Mutating a minibinder against an anti-anti-sigma factor

The binder covered a largely helical face of its target, an anti-anti-sigma regulatory factor (antagonist of anti-sigma factor), where nonpolar side chains lay among loops and charged residues. All structures and binding outcomes here were predicted, with no experimental measurement behind them.

Target sequence: MTKIAYPRVLVETIHGVTIANFADTEILNEEVIGEIDEQLQELIGGLGQADLLLNFREVRLMSSTMLAVLLKFARRVSAAQGRLKLCCIAPDLAQVFKITRFDRIFEIYDEESKALDSF

Starting binder, 73 residues: QLKVYKINPKDFKKFVDGEGKPIIDRIFDAYEEDTPDSFEEMIDLLNELFELAAERSSSGGDLEIVARERRRR

In silico complex, binder last:
Amino acid sequence: MTKIAYPRVLVETIHGVTIANFADTEILNEEVIGEIDEQLQELIGGLGQADLLLNFREVRLMSSTMLAVLLKFARRVSAAQGRLKLCCIAPDLAQVFKITRFDRIFEIYDEESKALDSF
Amino acid sequence: QLKVYKINPKDFKKFVDGEGKPIIDRIFDAYEEDTPDSFEEMIDLLNELFELAAERSSSGGDLEIVARERRRR
């Protein structure tokens, strides 16, 4: 297995919450999405039960495949008895979550500070 | 072969499978079933939803989505 650096998912910890910041502006091709999926899976695999915040501040576009990766990750975090929240999703992307009703699956905040306070 | 399409966000609610069930509802069913097979089905349904939305795209839509370029059959 090739070791992968964390260039796509930038991790920090604030008040016991692990924040994963997506570095890519456009999450479209399968290689980028595959690397993100691997990095998210390594993150939760190392943490186990955790409070996780995904920050989309830099993201402007993503494909349906990336939505599936997020749903898979949500199940993985729930299986480890953690909590997953999302924040800083641009209005155009937030509309996709709303019309697909994925906002019923994901707890979404418009600002990182509000998401952090909700844990 | 991915392209950006502008769609009307309400179009997602209109897409149904061959039996008339909304694809969105099938995606949720697959997600709740939570098996390896159901997650693969969910991925396929999400891709189908976005491809159908891309086929329906028009200059009147403002929501940008990314989908595989649709080839004529």

At the start, the binder's first helix lay against target Q95 and I99. Its second reached target L71, R75 and the stretch from T100 to I105, and its third covered target S64, L67 and A68. Two strands met target L28, S63, D92 and V96. Every mutation below was in the binder, and each mutant was compared with the parent sequence, meaning the best design up to that point.

As long as K13Q/K14N was included, the binder was predicted to outbind the parent sequence by a wide margin. Neither first-helix lysine had made steady contact. Q13 made none either, and N14 only grazed target R101, but the third helix gained contacts with target T65, V69 and T100. Removing positive charge near an arginine may have eased repulsion, though the two mutations could not be credited separately. Both were carried forward.

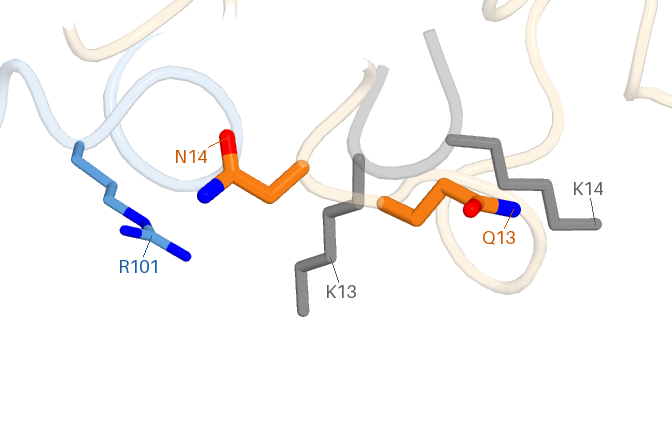
K13Q/K14N near target R101, with old side chains in gray, new ones in orange and target residues in blue. Here and below, any dashes link polar atoms that lie close in one sampled model; the text goes by what most predictions agree on, which may be fewer bonds.

Versus the parent sequence, P9K/N14R/G18N/S59E bound far worse in the prediction. In the first helix, P9 had rested on target Q95, whereas K9 lay against target I99, and R14 lost the light touch on target R101. Loop positions 18 and 59 made no steady contact before or after. Binder V66 also lost its backbone hydrogen bond to target S64. Returning positive charge to the first helix may have hurt, but no mutation was isolated.

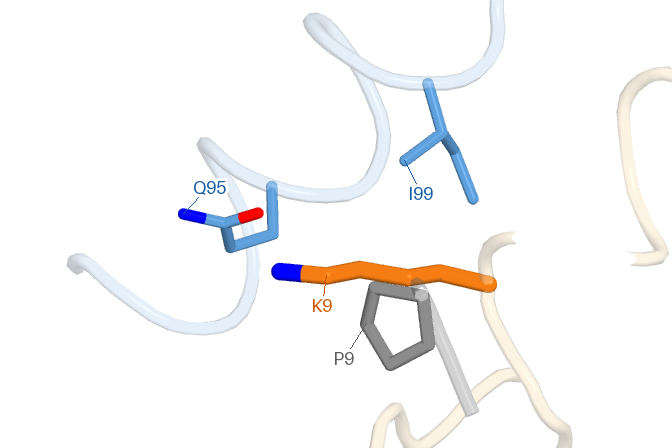
P9K with target Q95 and I99.

The D17E mutant was expected to show much stronger binding than the parent sequence. D17, in the first helix, had made no steady contact, while the longer glutamate just reached target R101. Binder F12 gained target V96 and T100, and binder V16 gained target I99, although some contacts elsewhere were lost. The extra methylene probably brought the negative charge nearer the arginine and helped seat the helix, though no salt bridge was seen. D17E was kept.

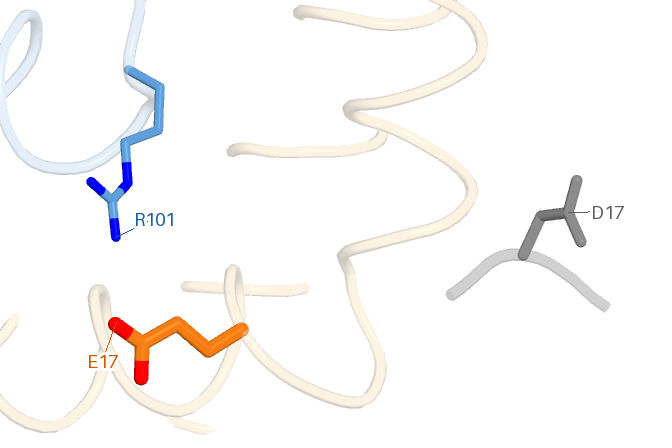
D17E near target R101, with the old binder laid onto the new pose.

D34Q/V66N appeared detrimental to predicted binding. Loop residue D34 had touched target R75 and R76 and formed a salt bridge with R76; neutral Q34 retained only the R75 contact. In the second strand, N66 preserved valine's contacts with target L28 and S63 and its backbone hydrogen bond to target S64. Either the lost charge pair or a polar amide beside a leucine could have been responsible.

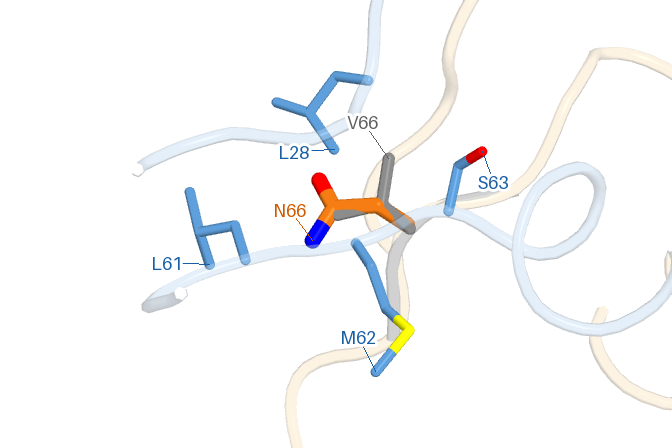
V66N with target L28, L61, M62 and S63.

For E17D/T35K, the prediction came down to this: it bound the target worse. Shortening residue 17 removed its touch on target R101, and binder F12 and V16 lost the contacts that had arrived with glutamate. Loop position 35 made no steady contact as either residue. The reversal supported the value of E17, although the added lysine may also have mattered.

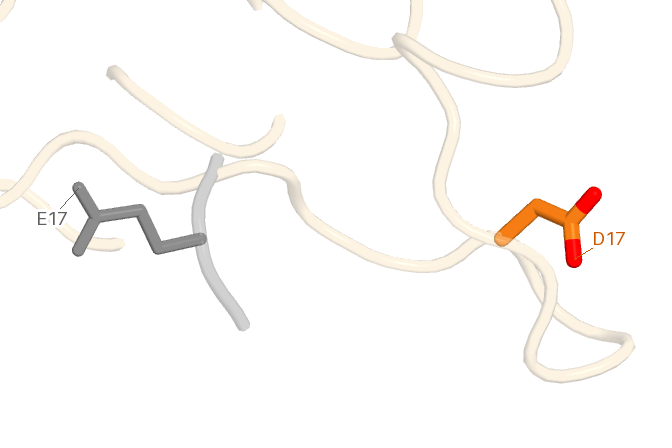
E17D, with the old binder laid onto the new pose and no target residue close enough to draw.

With P9I/F12Y/L46S/L63Y included, the binder was predicted to fall far short of the parent sequence. L46, in the third helix, had nestled among target S64, L67, A68 and F102, and serine reached only S64. Y12 held target I99 but lost V96 and T100, while Y63 held target D92 but lost Q95. I9 added target I99. Taking leucine out of a nonpolar patch was a plausible cause, though the tyrosines also gave up contacts.

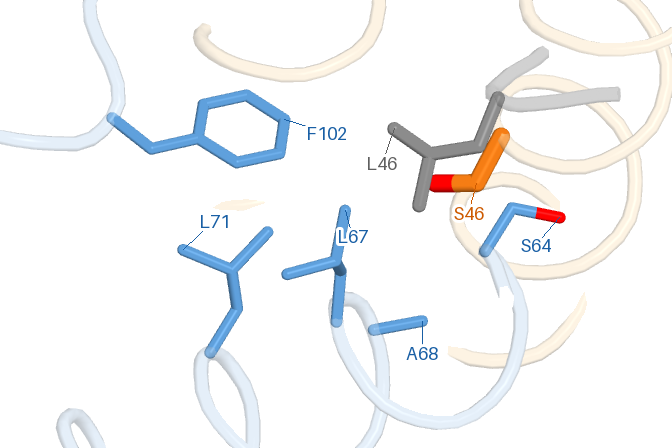
L46S with target S64, L67, A68, L71 and F102.

Against the parent sequence, E64V bound about equally well in the model. E64, in the second strand, had only brushed target L61, and valine made fuller contact with it. That nonpolar pairing brought no evident gain, and the mutation was not kept.

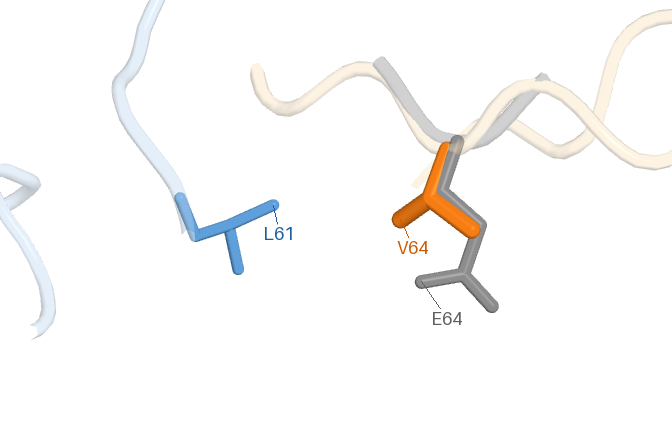
E64V beside target L61.

The Q13E mutant was expected to bind on par with the parent sequence. Q13 had lightly touched target I99, and glutamate lightly touched both I99 and R101. Another negative charge near the arginine apparently added little, perhaps because the contact was so glancing. Q13 stayed.

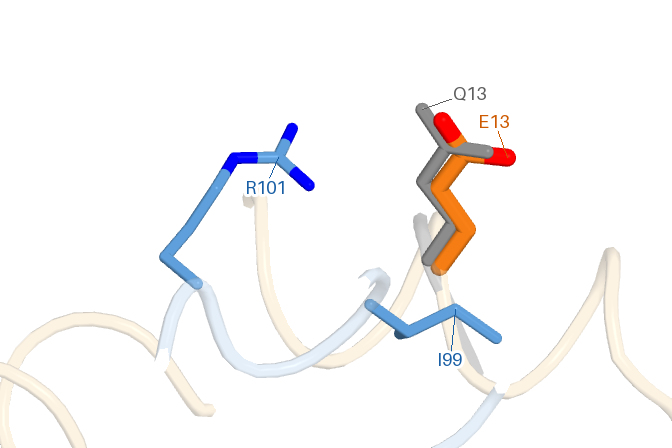
Q13E with target I99 and R101.

E32V/L46A/L49K/R68L appeared severely detrimental to predicted binding. The mutant could not be placed reliably on the target, so its contacts were unknown. In the parent sequence, E32 had formed a salt bridge with target R75, R68 had formed one with target E30, L46 had filled the patch around target L67 and F102, and L49 had grazed target T100. Shrinking L46 had again accompanied a large loss, but the missing charge pairs and new lysine were also candidates.

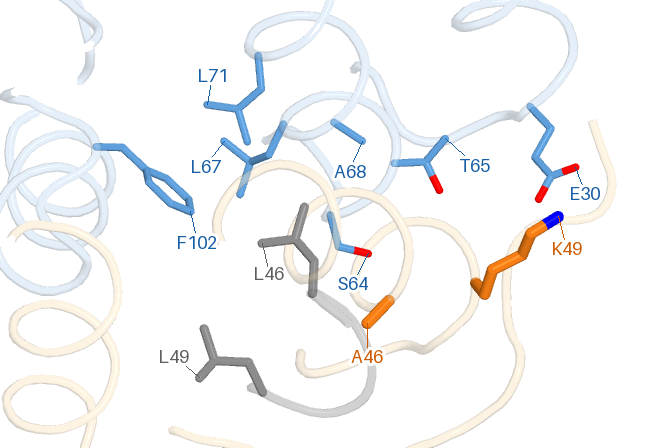
L46A/L49K laid onto the earlier design's pose, with target residues including L67, A68, L71 and F102.

The upshot for F39L was that its predicted binding stayed about the same. Leucine at this third-helix position met target A68, V69 and K72 just as phenylalanine had, suggesting that the aromatic ring was dispensable. Nearby contacts shifted, and binder E32 lost its salt bridge to target R75. The parent sequence was retained.

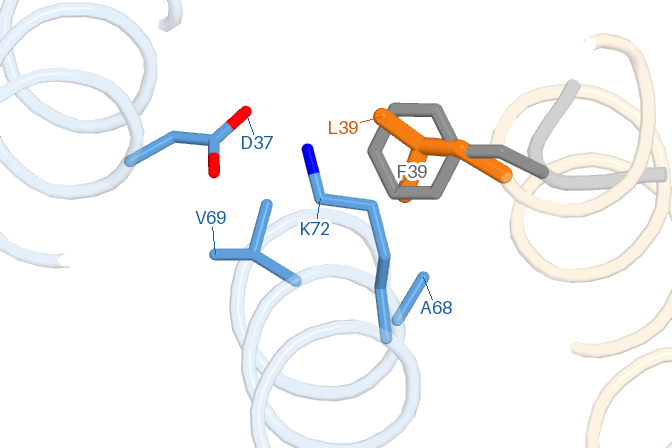
F39L with target D37, A68, V69 and K72.

With Y31F/M42F in place, the binder was predicted to track the parent sequence closely. In the second helix, F31 kept tyrosine's contacts with target L71, A74, R75 and I105 and added a backbone hydrogen bond to R75. In the third, F42 met target A68 and L71 as methionine had. The salt bridge to target R75 passed from binder E32 to D34. Nonpolar bulk seemed sufficient at both sites, but neither mutation was adopted.

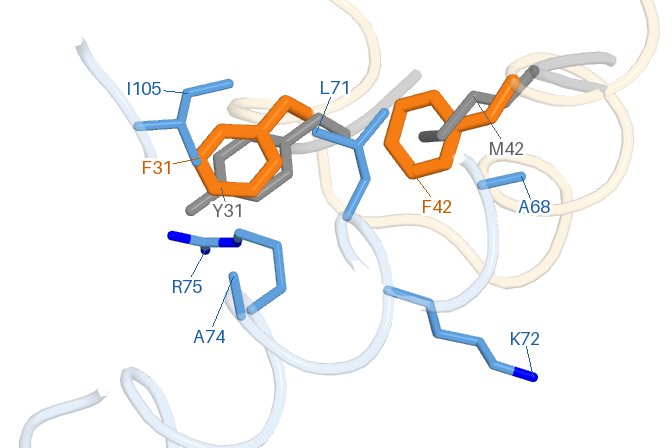
Y31F/M42F with target A68, L71, K72, A74, R75 and I105.

Relative to the parent sequence, E32M bound equally well in the prediction. Methionine gave up the second helix's salt bridge to target R75 but kept the backbone hydrogen bond. That charge pair therefore seemed expendable, making its loss a less likely explanation for the earlier result with E32V. E32 remained.

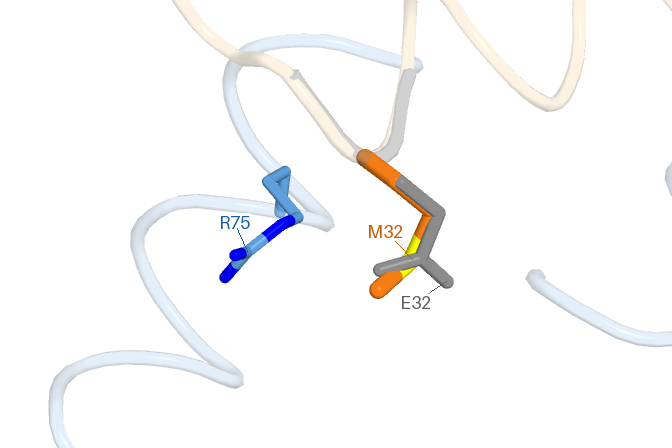
E32M beside target R75.

The P22E/L52E mutant was expected to match the parent sequence in binding. These positions, in the second and third helices, made no steady target contact before or after. Negative charge away from the interface seemed to be tolerated without benefit, and the pair was dropped.

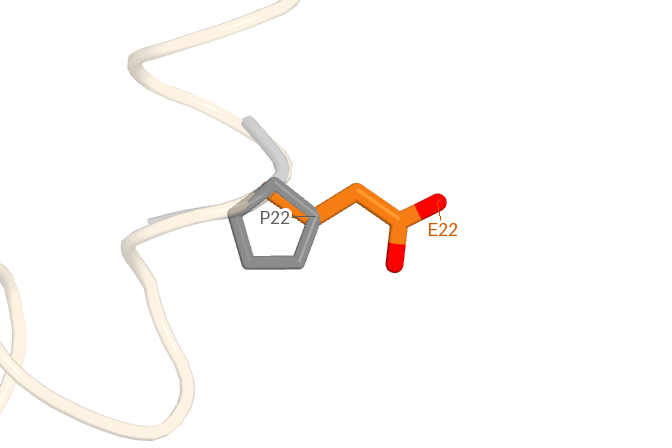
P22E, with no target residue close enough to draw.

L2A/V16A/Y31W/R68L appeared to weaken predicted binding. The alanines, in the first strand and first helix, only skimmed target L28 and I99, where the larger side chains had made firm contact. W31 hydrogen-bonded to the backbone of target L71 but lost target A74. L68 exchanged the salt bridge to target E30 for packing against E30 and T65, and binder D34 lost its salt bridge to target R76. Thinner nonpolar contact and lost charge pairs were both plausible causes.

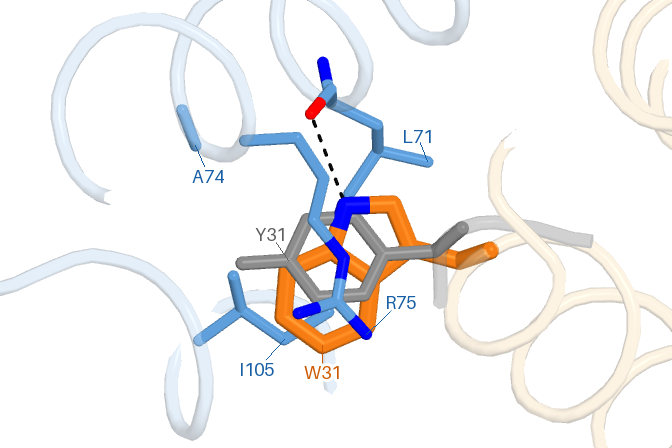
Y31W with target L71, A74, R75 and I105.

The bottom line for K10E/F39L/N47D/I65V was that it was predicted to bind the target better. Position 10, in the first helix, made no steady contact either way. L39 kept target A68, V69 and K72, D47 kept asparagine's hydrogen bond to target S64, and V65 touched target V96 more lightly than isoleucine had. Binder M42 gained target K72 and binder I43 regained target A68, while binder F12 lost target V96 and T100.

These contacts did not clearly explain the gain. F39L alone had been neutral, which pointed to the other mutations or the combination, possibly through a more negative binder facing the target's basic residues. All four were carried forward.

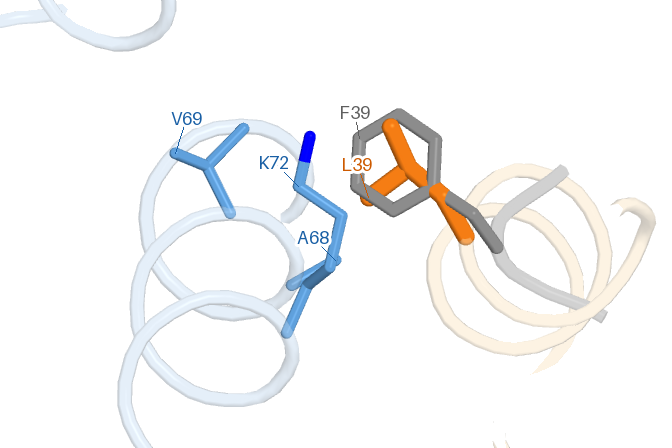
F39L with target A68, V69 and K72.

Carrying V4T/I43V, the binder was predicted to stay level with the parent sequence. Position 4, in the first strand, made no steady contact as either residue. In the third helix, the shorter V43 kept target T65 but lost A68, apparently at little cost. Neither mutation was kept.

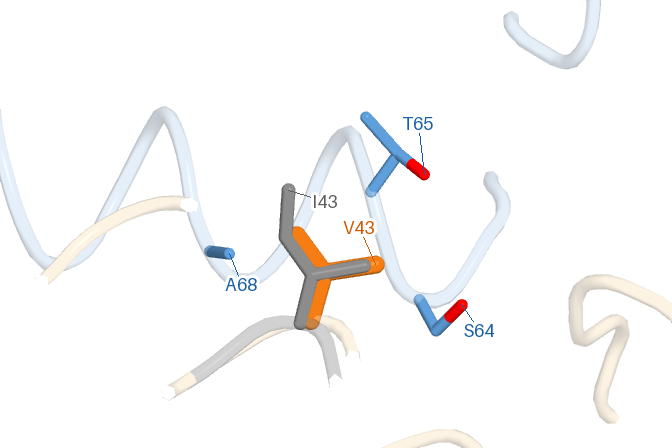
I43V with target S64, T65 and A68.

Compared with the parent sequence, E64P bound about as well in the model. Proline lay against target L61 and D92, where glutamate had merely brushed L61, and binder Y31 lost its backbone hydrogen bond to target R75. As with valine, added contact at position 64 brought no clear benefit, so E64 stayed.

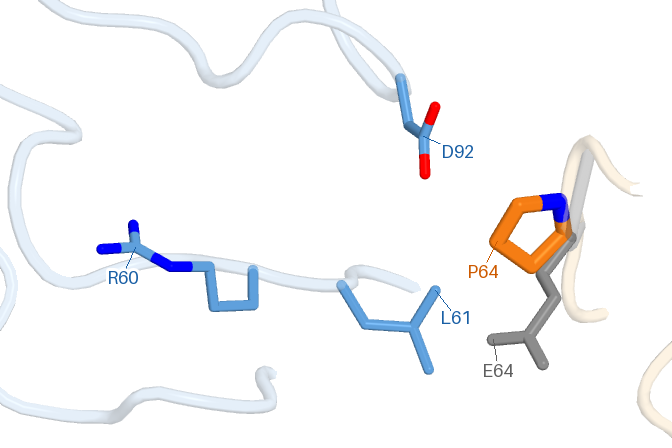
E64P with target R60, L61 and D92.

The best design overall carried K10E/K13Q/K14N/D17E/F39L/N47D/I65V. It was predicted to bind far better than the starting binder, with a confidently modelled interface.

Final binder: QLKVYKINPEDFQNFVEGEGKPIIDRIFDAYEEDTPDSLEEMIDLLDELFELAAERSSSGGDLEVVARERRRR

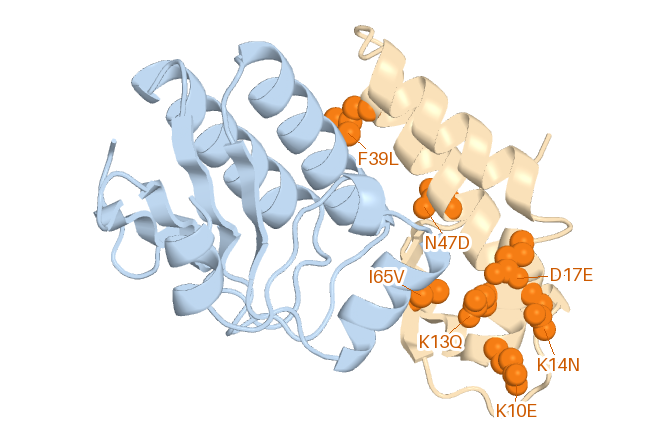
The final complex, with the target in pale blue, the binder in pale orange and side chains that differ from the start as orange spheres.

The predictions favored a nonpolar center, with binder L46 against target L67, A68 and F102, flanked by binder I27, F28 and F50, whose roles were inferred from contacts alone. Large hydrophobic side chains suited binder positions 31, 39 and 42 along target L71, K72 and R75, with tyrosine or phenylalanine accepted at 31, phenylalanine or leucine at 39, and methionine or phenylalanine at 42. Binder F12 and V16 covered target I99, and binder L2 and V66 covered target L28. Target S64 took hydrogen bonds from binder D47 and the V66 backbone.

Around that center, the predictions favored a first helix with less positive charge and glutamate at 17 near target R101, the only gain traced to a single mutation. Binder D34 seemed worth keeping opposite target R76, whereas positions 32 and 64 were permissive. They argued against shrinking L46, trimming or adding polarity to the other nonpolar contacts at 2, 12, 16 and 66, replacing P9 or R68, and restoring positive charge to the first helix, though each of these cautions came from mutants with several changes.